# Substitutions in a minibinder against a Eubacteriales HEAT repeat protein

The binder covered a mostly helical surface on a HEAT repeat domain-containing protein from Eubacteriales, where leucine and isoleucine side chains lay among polar and charged ones.

Target sequence: MLFSKKTPEEKMEKLVHRKAWGELSEYMFKDKEHKIALAQALGTSETEEAIDLLMELVESKDQDILEAACESLKKVGDDHNTTELLRILQTIPEENEPLRKKISETIQVLHKRG

Starting minibinder, 91 residues: DRREEVIEILEIIIERVRRLIQQIRELRERRRRGEGSRRDRRRERRLIRELLELKLILRRIRRKSLENNDEEIEEIFERNRSLLAFLEKII

Modelled complex:
């Protein structure tokens, strides 16, 4: 058993609270576990920078990453963010119903906040 | 169903277009009264960019509706003809 290290979740939460957007952007090129942790941590920030990163994570089109990012967008986004989600939805193949359904649900939630 | 999803999304897009046009009108009226700011101009450019995105999405949805002969979707476009014609003019 190694010394305790910060989990991906703890690490991402710390960086988000510090508003370390440059460092956070680098995690867009890392493994899936860190991207999911990043998506979750971004849901604690109502900043434009956090929302921009969340949209990039939705564009990964990975089901798990997209789902975490969409759940965070439901927490911190609003109607102003629906246009970007609508654009992303147009890039999802028609047969990928799980991804389309999650984005559509998120759009509906944010639209109602409007 | 896929068609139900498209109808729901289309109605959201149309409502969004209506709201953005109203916001642009308000910003332009403020500028006409001499109350405009640099922030107002940046906001207006952002809103226009959003309208351009929505216009492209609407064109894609309509093209697919015509290819599929989807009367229900075409009825939505017809019901909103005046708004959509105005969208073409403002951009």
């Amino acid at each position: 058993m190694l010394f305790s290290k910060k989990t991906p979740e703890e690490k991402m939460e710390k960086l988000v609270h510090r508003k370390a957007w440059g460092e956070l952007s680098e995690y867009m090129f890392k493994d899936k576990e860190h991207k999911i942790a990043l998506a979750q941590a971004l849901g604690t920030s109502e900043t434009e920078e956090a929302i921009d990163l969340l949209m990039e994570l939705v564009e990964s089109k990975d089901q798990d990453i997209l789902e975490a990012a969409c759940e965070s967008l439901k927490k911190v986004g609003d109607d102003h963010n629906t246009t970007e989600l609508l654009r992303i939805l147009q890039t999802i193949p028609e047969e990928n119903e799980p991804l389309r359904k999650k984005i559509s649900e998120t759009i509906q939630v944010l639209h109602k906040r409007g | 169903d896929r068609r139900e999803e498209v109808i729901e999304i289309l109605e959201i897009i149309i409502e969004r277009v209506r709201r953005l046009i109203q916001q642009i009108r308000e910003l332009r009226e403020r500028r006409r009264r001499g109350e405009g700011s640099r922030r107002d101009r940046r906001r207006e450019r952002r809103l226009i960019r959003e309208l351009l995105e929505l216009k492209l999405i609407l064109r894609r949805i309509r093209r697919k509706s015509l290819e599929n002969n989807d009367e229900e979707i075409e009825e939505i476009f017809e019901r909103n003809r005046s708004l959509l014609a105005f969208l073409e003019k403002i951009i």

At the start, binder helix 1 laid I9, I12 and I13 across the patch around target L86, L89 and I107, with salt bridges to target D79, E94 and R100 on the flanks. Helix 2 ran along target T83, R87 and Q90 toward E94.

All structures and binding outcomes here were predicted, with no affinity measurement behind them. Each step modified the incumbent, the best design up to that point.

## 1. R2L

R2L was favored by the calculation and became the incumbent. Arginine at the start of helix 1 had formed a salt bridge with target E94 but also sat near target R100. Leucine still rested against E94, so relief of the repulsion between arginines may have outweighed the lost bridge.

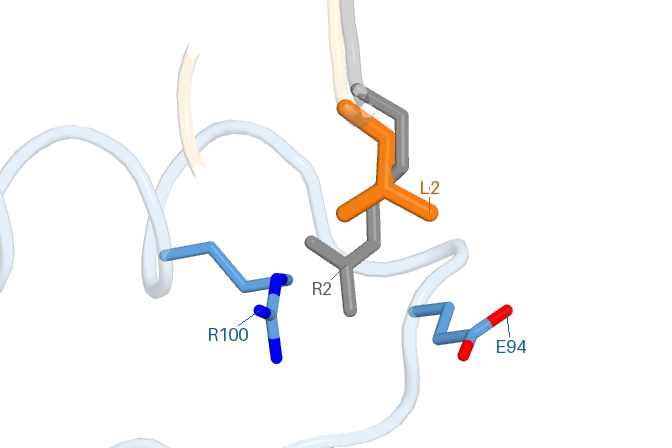
R2L beside target E94 and R100, with the old side chain gray, the new one orange and target residues blue. Dashes in these pictures mark polar contacts in a single prediction; only those that persist from model to model count as bonds in the text.

## 2. L54H

L54H, in helix 2, was predicted to impair binding and was dropped. Leucine had leaned on target T83, and histidine reached both T83 and L86. Binder R16 also shifted its packing from target D79 to T82. Placing a polar ring against a hydrophobic patch plausibly cost more than the added contact returned.

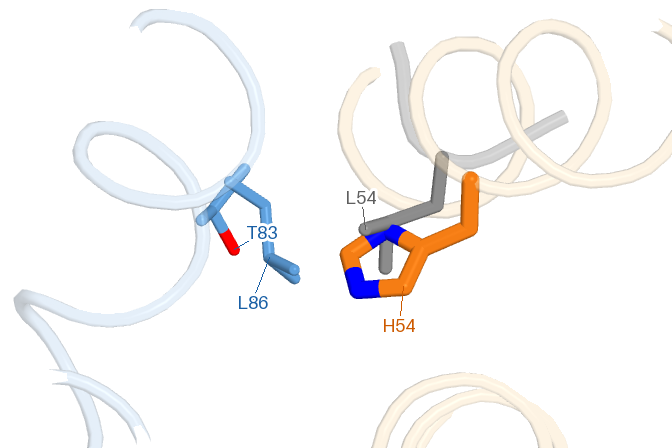
L54H with target T83 and L86.

## 3. E5A

E5A was strongly disfavored by the calculation, so glutamate stayed. In helix 1, it had lain against target R100 and paired with its charge. Alanine made no lasting contact, and binder L2 came away from target E94. This suggested that the salt bridge helped seat the beginning of the helix.

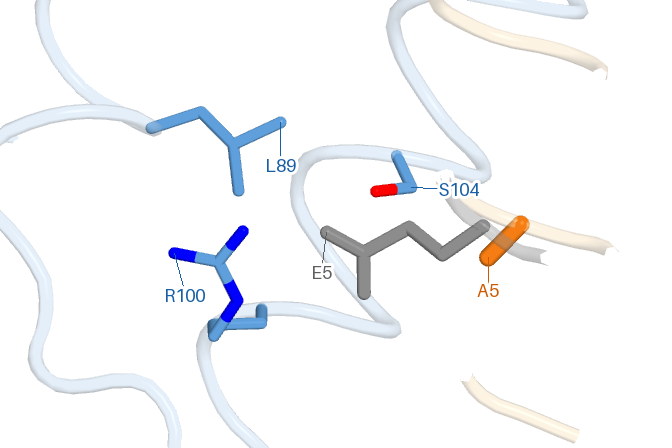
E5A with target L89, R100 and S104.

## 4. E15D/N68R

E15D/N68R was predicted to improve binding, and both substitutions were carried forward. In helix 1, the shorter aspartate kept glutamate's contact with target H111 and added a hydrogen bond to it. In helix 2, arginine formed a salt bridge with target E94, where asparagine had lacked a steady partner. Binder I9 also picked up contact with target S104. Either substitution could have supplied the gain.

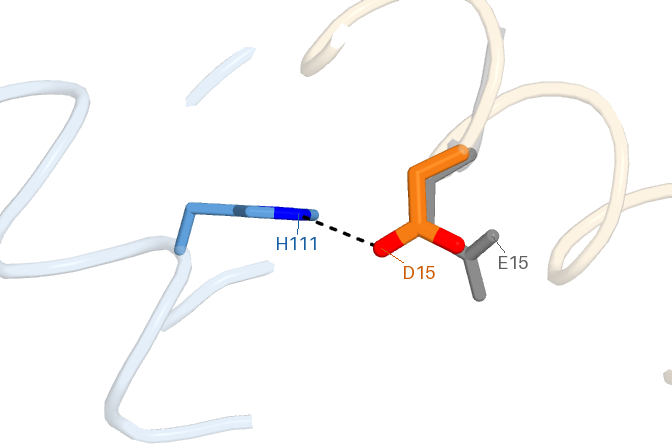
E15D next to target H111.

## 5. E8I/I13T/E53T

The combination E8I/I13T/E53T was favored by the calculation and replaced the incumbent. Binder position 8 traded a hydrogen bond to target Q108 for nonpolar packing against it. T13 only grazed target L86, where isoleucine had fitted closely, while T53 preserved glutamate's contacts with target T83 and R87.

Elsewhere, binder R60 settled against target Q90, and binder R16 lost its packing against target D79 while keeping the salt bridge. The new surface at position 8 may have helped, but no substitution was tested alone.

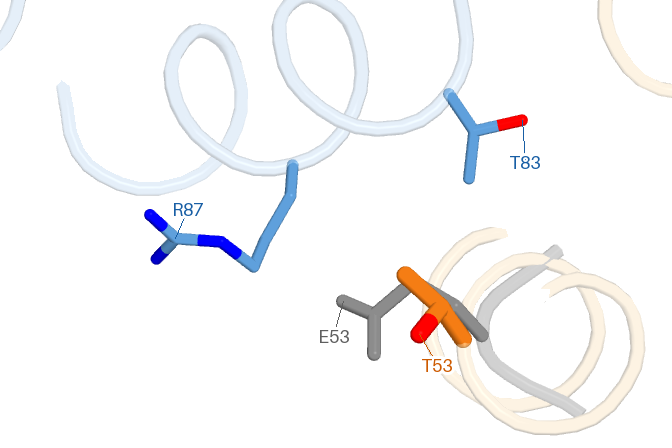
E53T with target T83 and R87.

## 6. I8T/R16N

I8T/R16N was predicted to impair binding severely and was discarded. Threonine still lay against target Q108. Binder R16 had engaged the charge and backbone of target D79, along with H80 and T83, whereas asparagine offered only a hydrogen bond to target T82. Binder E50 also left target T83, and binder R19 lost its hydrogen bond to target H111. Disruption of this polar network seemed the likelier cause.

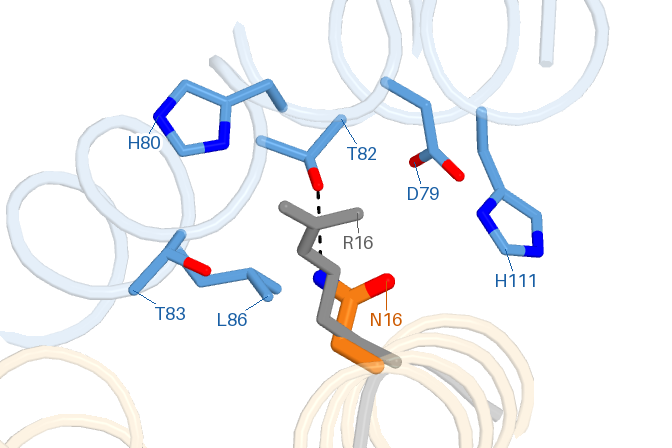
R16N among target D79, H80, T82 and T83.

## 7. I8Y/R19L/R68Q

With I8Y/R19L/R68Q, the design was heavily disfavored by the calculation, and the incumbent stood. Tyrosine maintained contact with target Q108. Leucine gave up arginine's salt bridge to target D79, hydrogen bond to H111 and contact with G114, while glutamine lost the bridge to target E94. Binder E5 also packed less against target R100. Removing charge pairs at both ends of the site probably contributed.

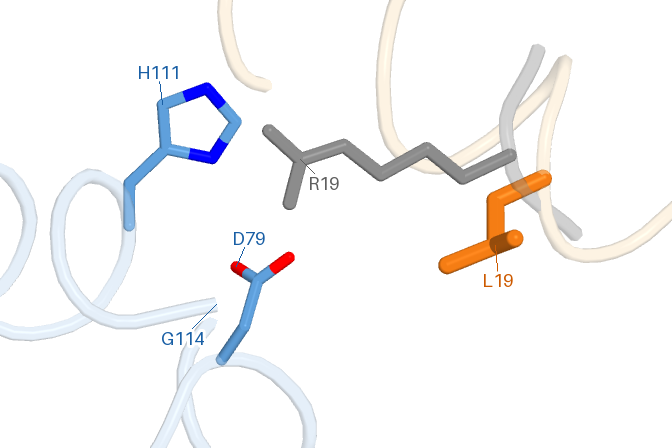
R19L with target D79, H111 and G114.

## 8. L2H/I12S

L2H/I12S brought a large predicted impairment of binding and was not kept. Histidine, like leucine, rested against target E94. Binder I12 had fitted among target I107, Q108 and H111, but serine merely brushed H111. Binder I9 lost target I107 too, and hydrogen bonds from binder R19 and E50 disappeared. A small polar residue probably left the hydrophobic center underfilled, though L2H may have shared the cost.

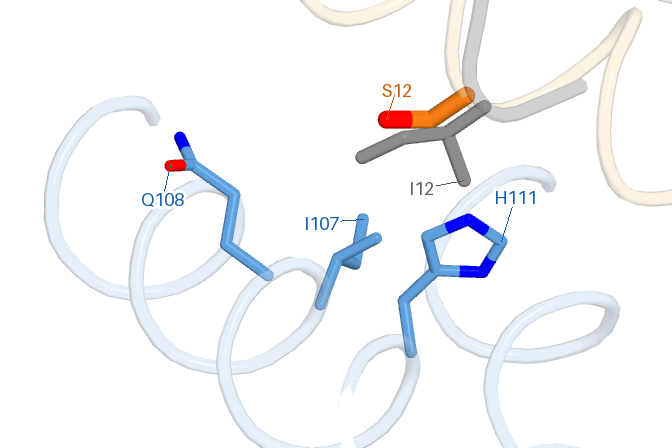
I12S facing target I107, Q108 and H111.

## 9. L2V/R46E/R60N

L2V/R46E/R60N left predicted binding about the same, so the incumbent was retained. Valine kept the contact with target E94 and added E97. Position 46, in helix 2, had no steady target partner with either charge. Asparagine replaced arginine's packing against target Q90 with a hydrogen bond, and binder K64 lost its bridge to target E94. These changes were either minor or offset one another.

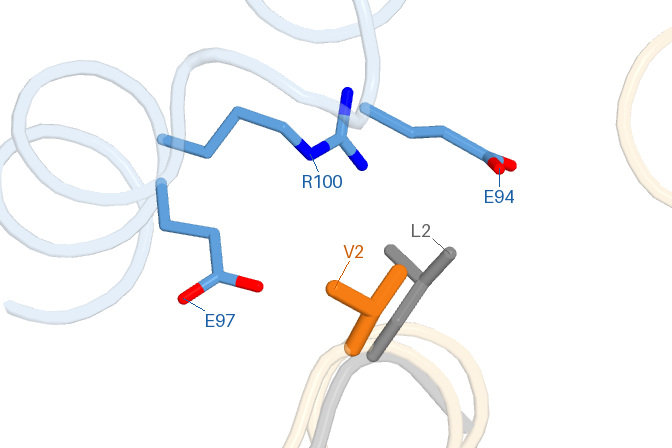
L2V near target E94, E97 and R100.

## 10. E5Q/R68H

E5Q/R68H was disfavored by the calculation and set aside. Glutamine lost the salt bridge to target R100 and only skimmed K101 and S104, while histidine lost the bridge to target E94. Binder L2 slipped off E94, and binder R19 no longer hydrogen-bonded to target H111. Since glutamine is about the size of glutamate, the lost R100 contact pointed to a role for charge.

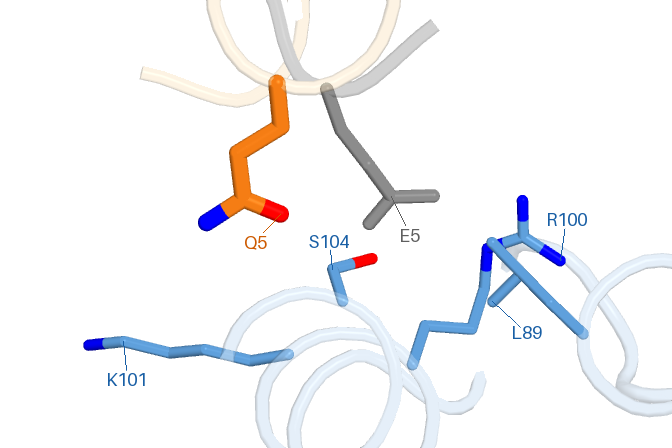
E5Q with target L89, R100, K101 and S104.

## 11. R60A

R60A was essentially neutral in the calculation and was not adopted. Arginine had stretched along target Q90, which alanine scarcely reached. That helix 2 contact therefore appeared to contribute little.

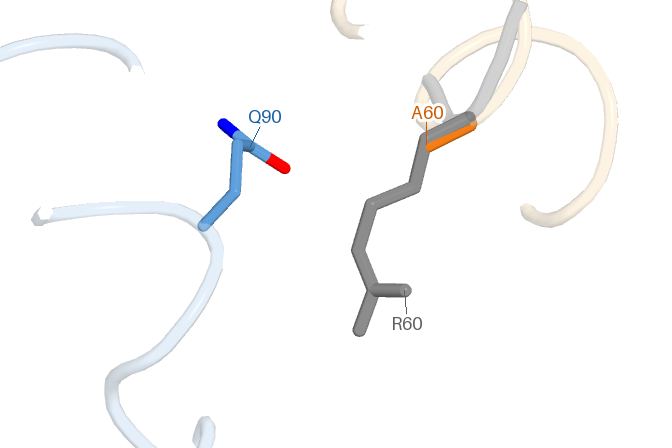
R60A beside target Q90.

## 12. E5Q/R16P

E5Q/R16P was predicted to impair binding greatly, leaving the incumbent in place. Glutamine again exchanged target R100 for glancing contacts, and proline kept none of arginine's interactions with target D79, H80 and T83. Binder L2, I9 and R19 lost contacts with target E94, L86 and H111, respectively. Proline lacks the backbone NH used in helical hydrogen bonding, so it may also have disturbed helix 1.

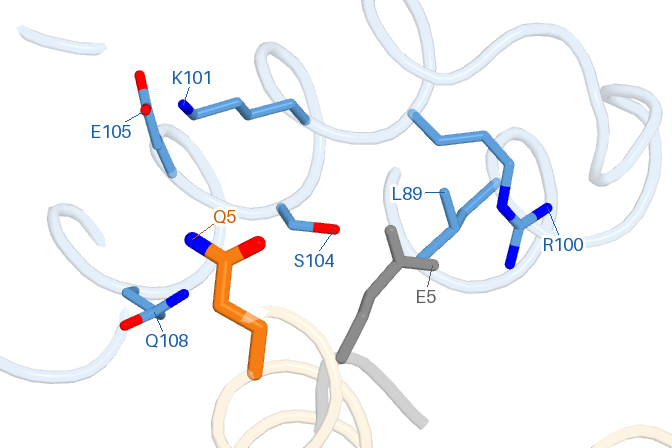
E5Q with target R100, K101, S104 and Q108 among the surrounding residues.

## 13. D15N/E50G/K64R

D15N/E50G/K64R was sharply disfavored by the calculation and was rejected. Asparagine stayed against target H111 without the hydrogen bond. Glycine lost glutamate's hydrogen bond and most of its contact with target T83, and may have made helix 2 more flexible.

Arginine kept lysine's bridge to target E94 but approached the positive target R100, while binder E5 let go of R100 and binder L2 left E94. Any of these changes could have mattered.

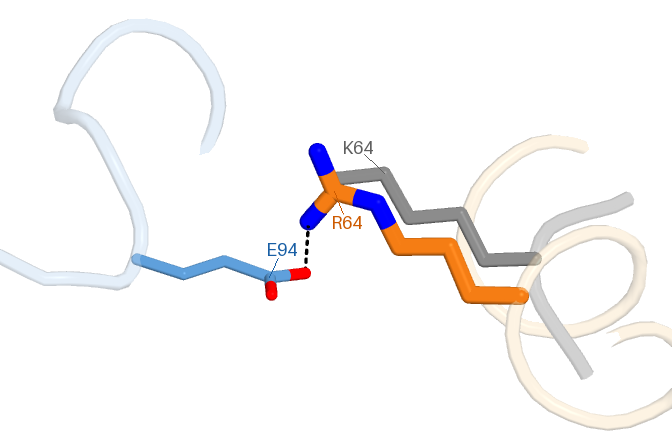
K64R next to target E94.

## 14. E5D/L54Y

For E5D/L54Y, the prediction was greatly impaired binding, and neither substitution was kept. Aspartate paired with target K101 instead of R100, and binder L2 moved from target E94 to E97. Tyrosine added a hydrogen bond to target T83 and contact with L86, while binder R19 lost its bond to target H111. The shorter acid may have been unable to reach R100, or the bulky ring may have fitted poorly.

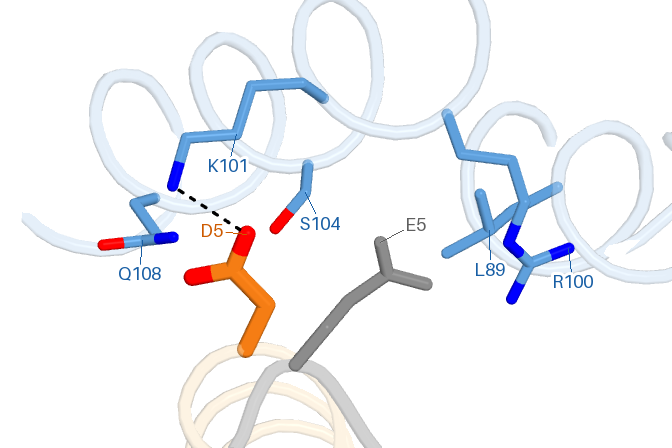
E5D with target R100, K101 and their neighbors.

## 15. I12P/R68H

I12P/R68H was strongly disfavored by the calculation and went no further. Proline still met target I107 and H111 but lost Q108, and histidine again failed to bridge to target E94. Binder E5 and T13 gained packing against target L89 and L86, but binder I9 left target I107 and binder R16 lost its hydrogen bonds. Such scattered changes were consistent with proline distorting helix 1.

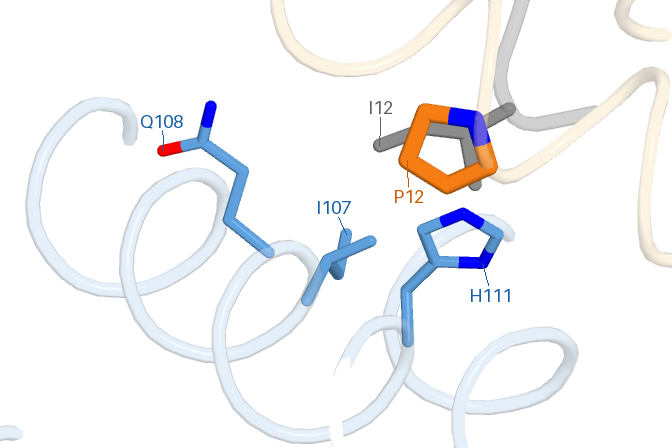
I12P facing target I107, Q108 and H111.

## 16. I8Q/R16D/R46E

I8Q/R16D/R46E was predicted to impair binding by a wide margin and was discarded. The binder took up a different pose, with none of the substituted residues in lasting contact with the target. Position 8 lost target Q108, and position 16 lost the network around target D79. Repulsion between the new aspartate and D79 may have encouraged the move.

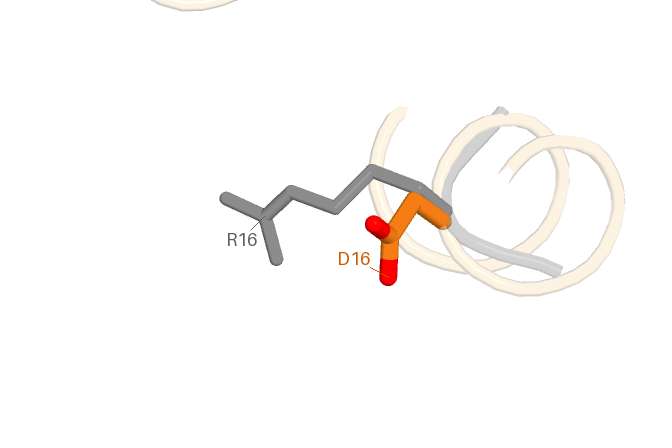
R16D, with the old binder superimposed on the new pose.

## The best design

The last incumbent carried R2L/E8I/I13T/E15D/E53T/N68R, from steps 1, 4 and 5. The calculation favored it strongly over the start, and its interface was predicted with confidence.

Final sequence: DLREEVIIILEITIDRVRRLIQQIRELRERRRRGEGSRRDRRRERRLIRELLTLKLILRRIRRKSLERNDEEIEEIFERNRSLLAFLEKII

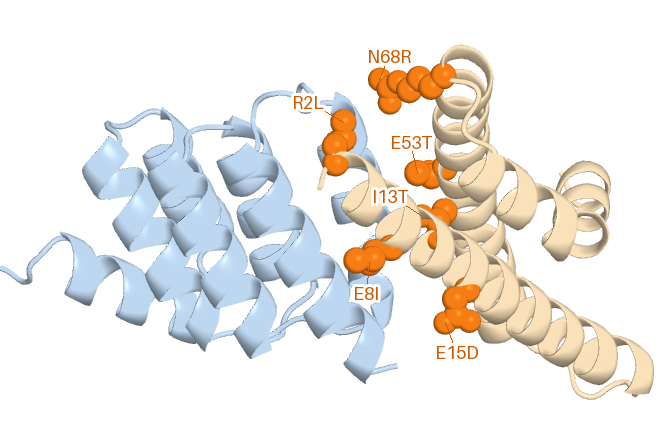
The final complex, with the target pale blue, the binder pale orange and side chains that differ from the start as orange spheres.

## What this target wanted from a binder

The predictions favored a nonpolar center, with binder I9 and I12 covering the patch around target L86, L89 and I107, binder I8 against target Q108, and leucine at binder position 54 beside target T83.

Around it, they favored matched polar partners. The clearest case was glutamate at binder position 5, facing target R100. Combined substitutions also supported arginines at binder 16 and 19 for target D79, aspartate at 15 for H111, glutamate at 50 for T83, and arginine at 68 for E94. Binder position 2 suited an aliphatic side chain, while 46 and 60 tolerated change.

The calculation tended to disfavor designs with positive charge near target R100, proline within helix 1, a small polar residue at binder position 12, a ring at 54, or shortened or uncharged replacements at 5, 16 and 19.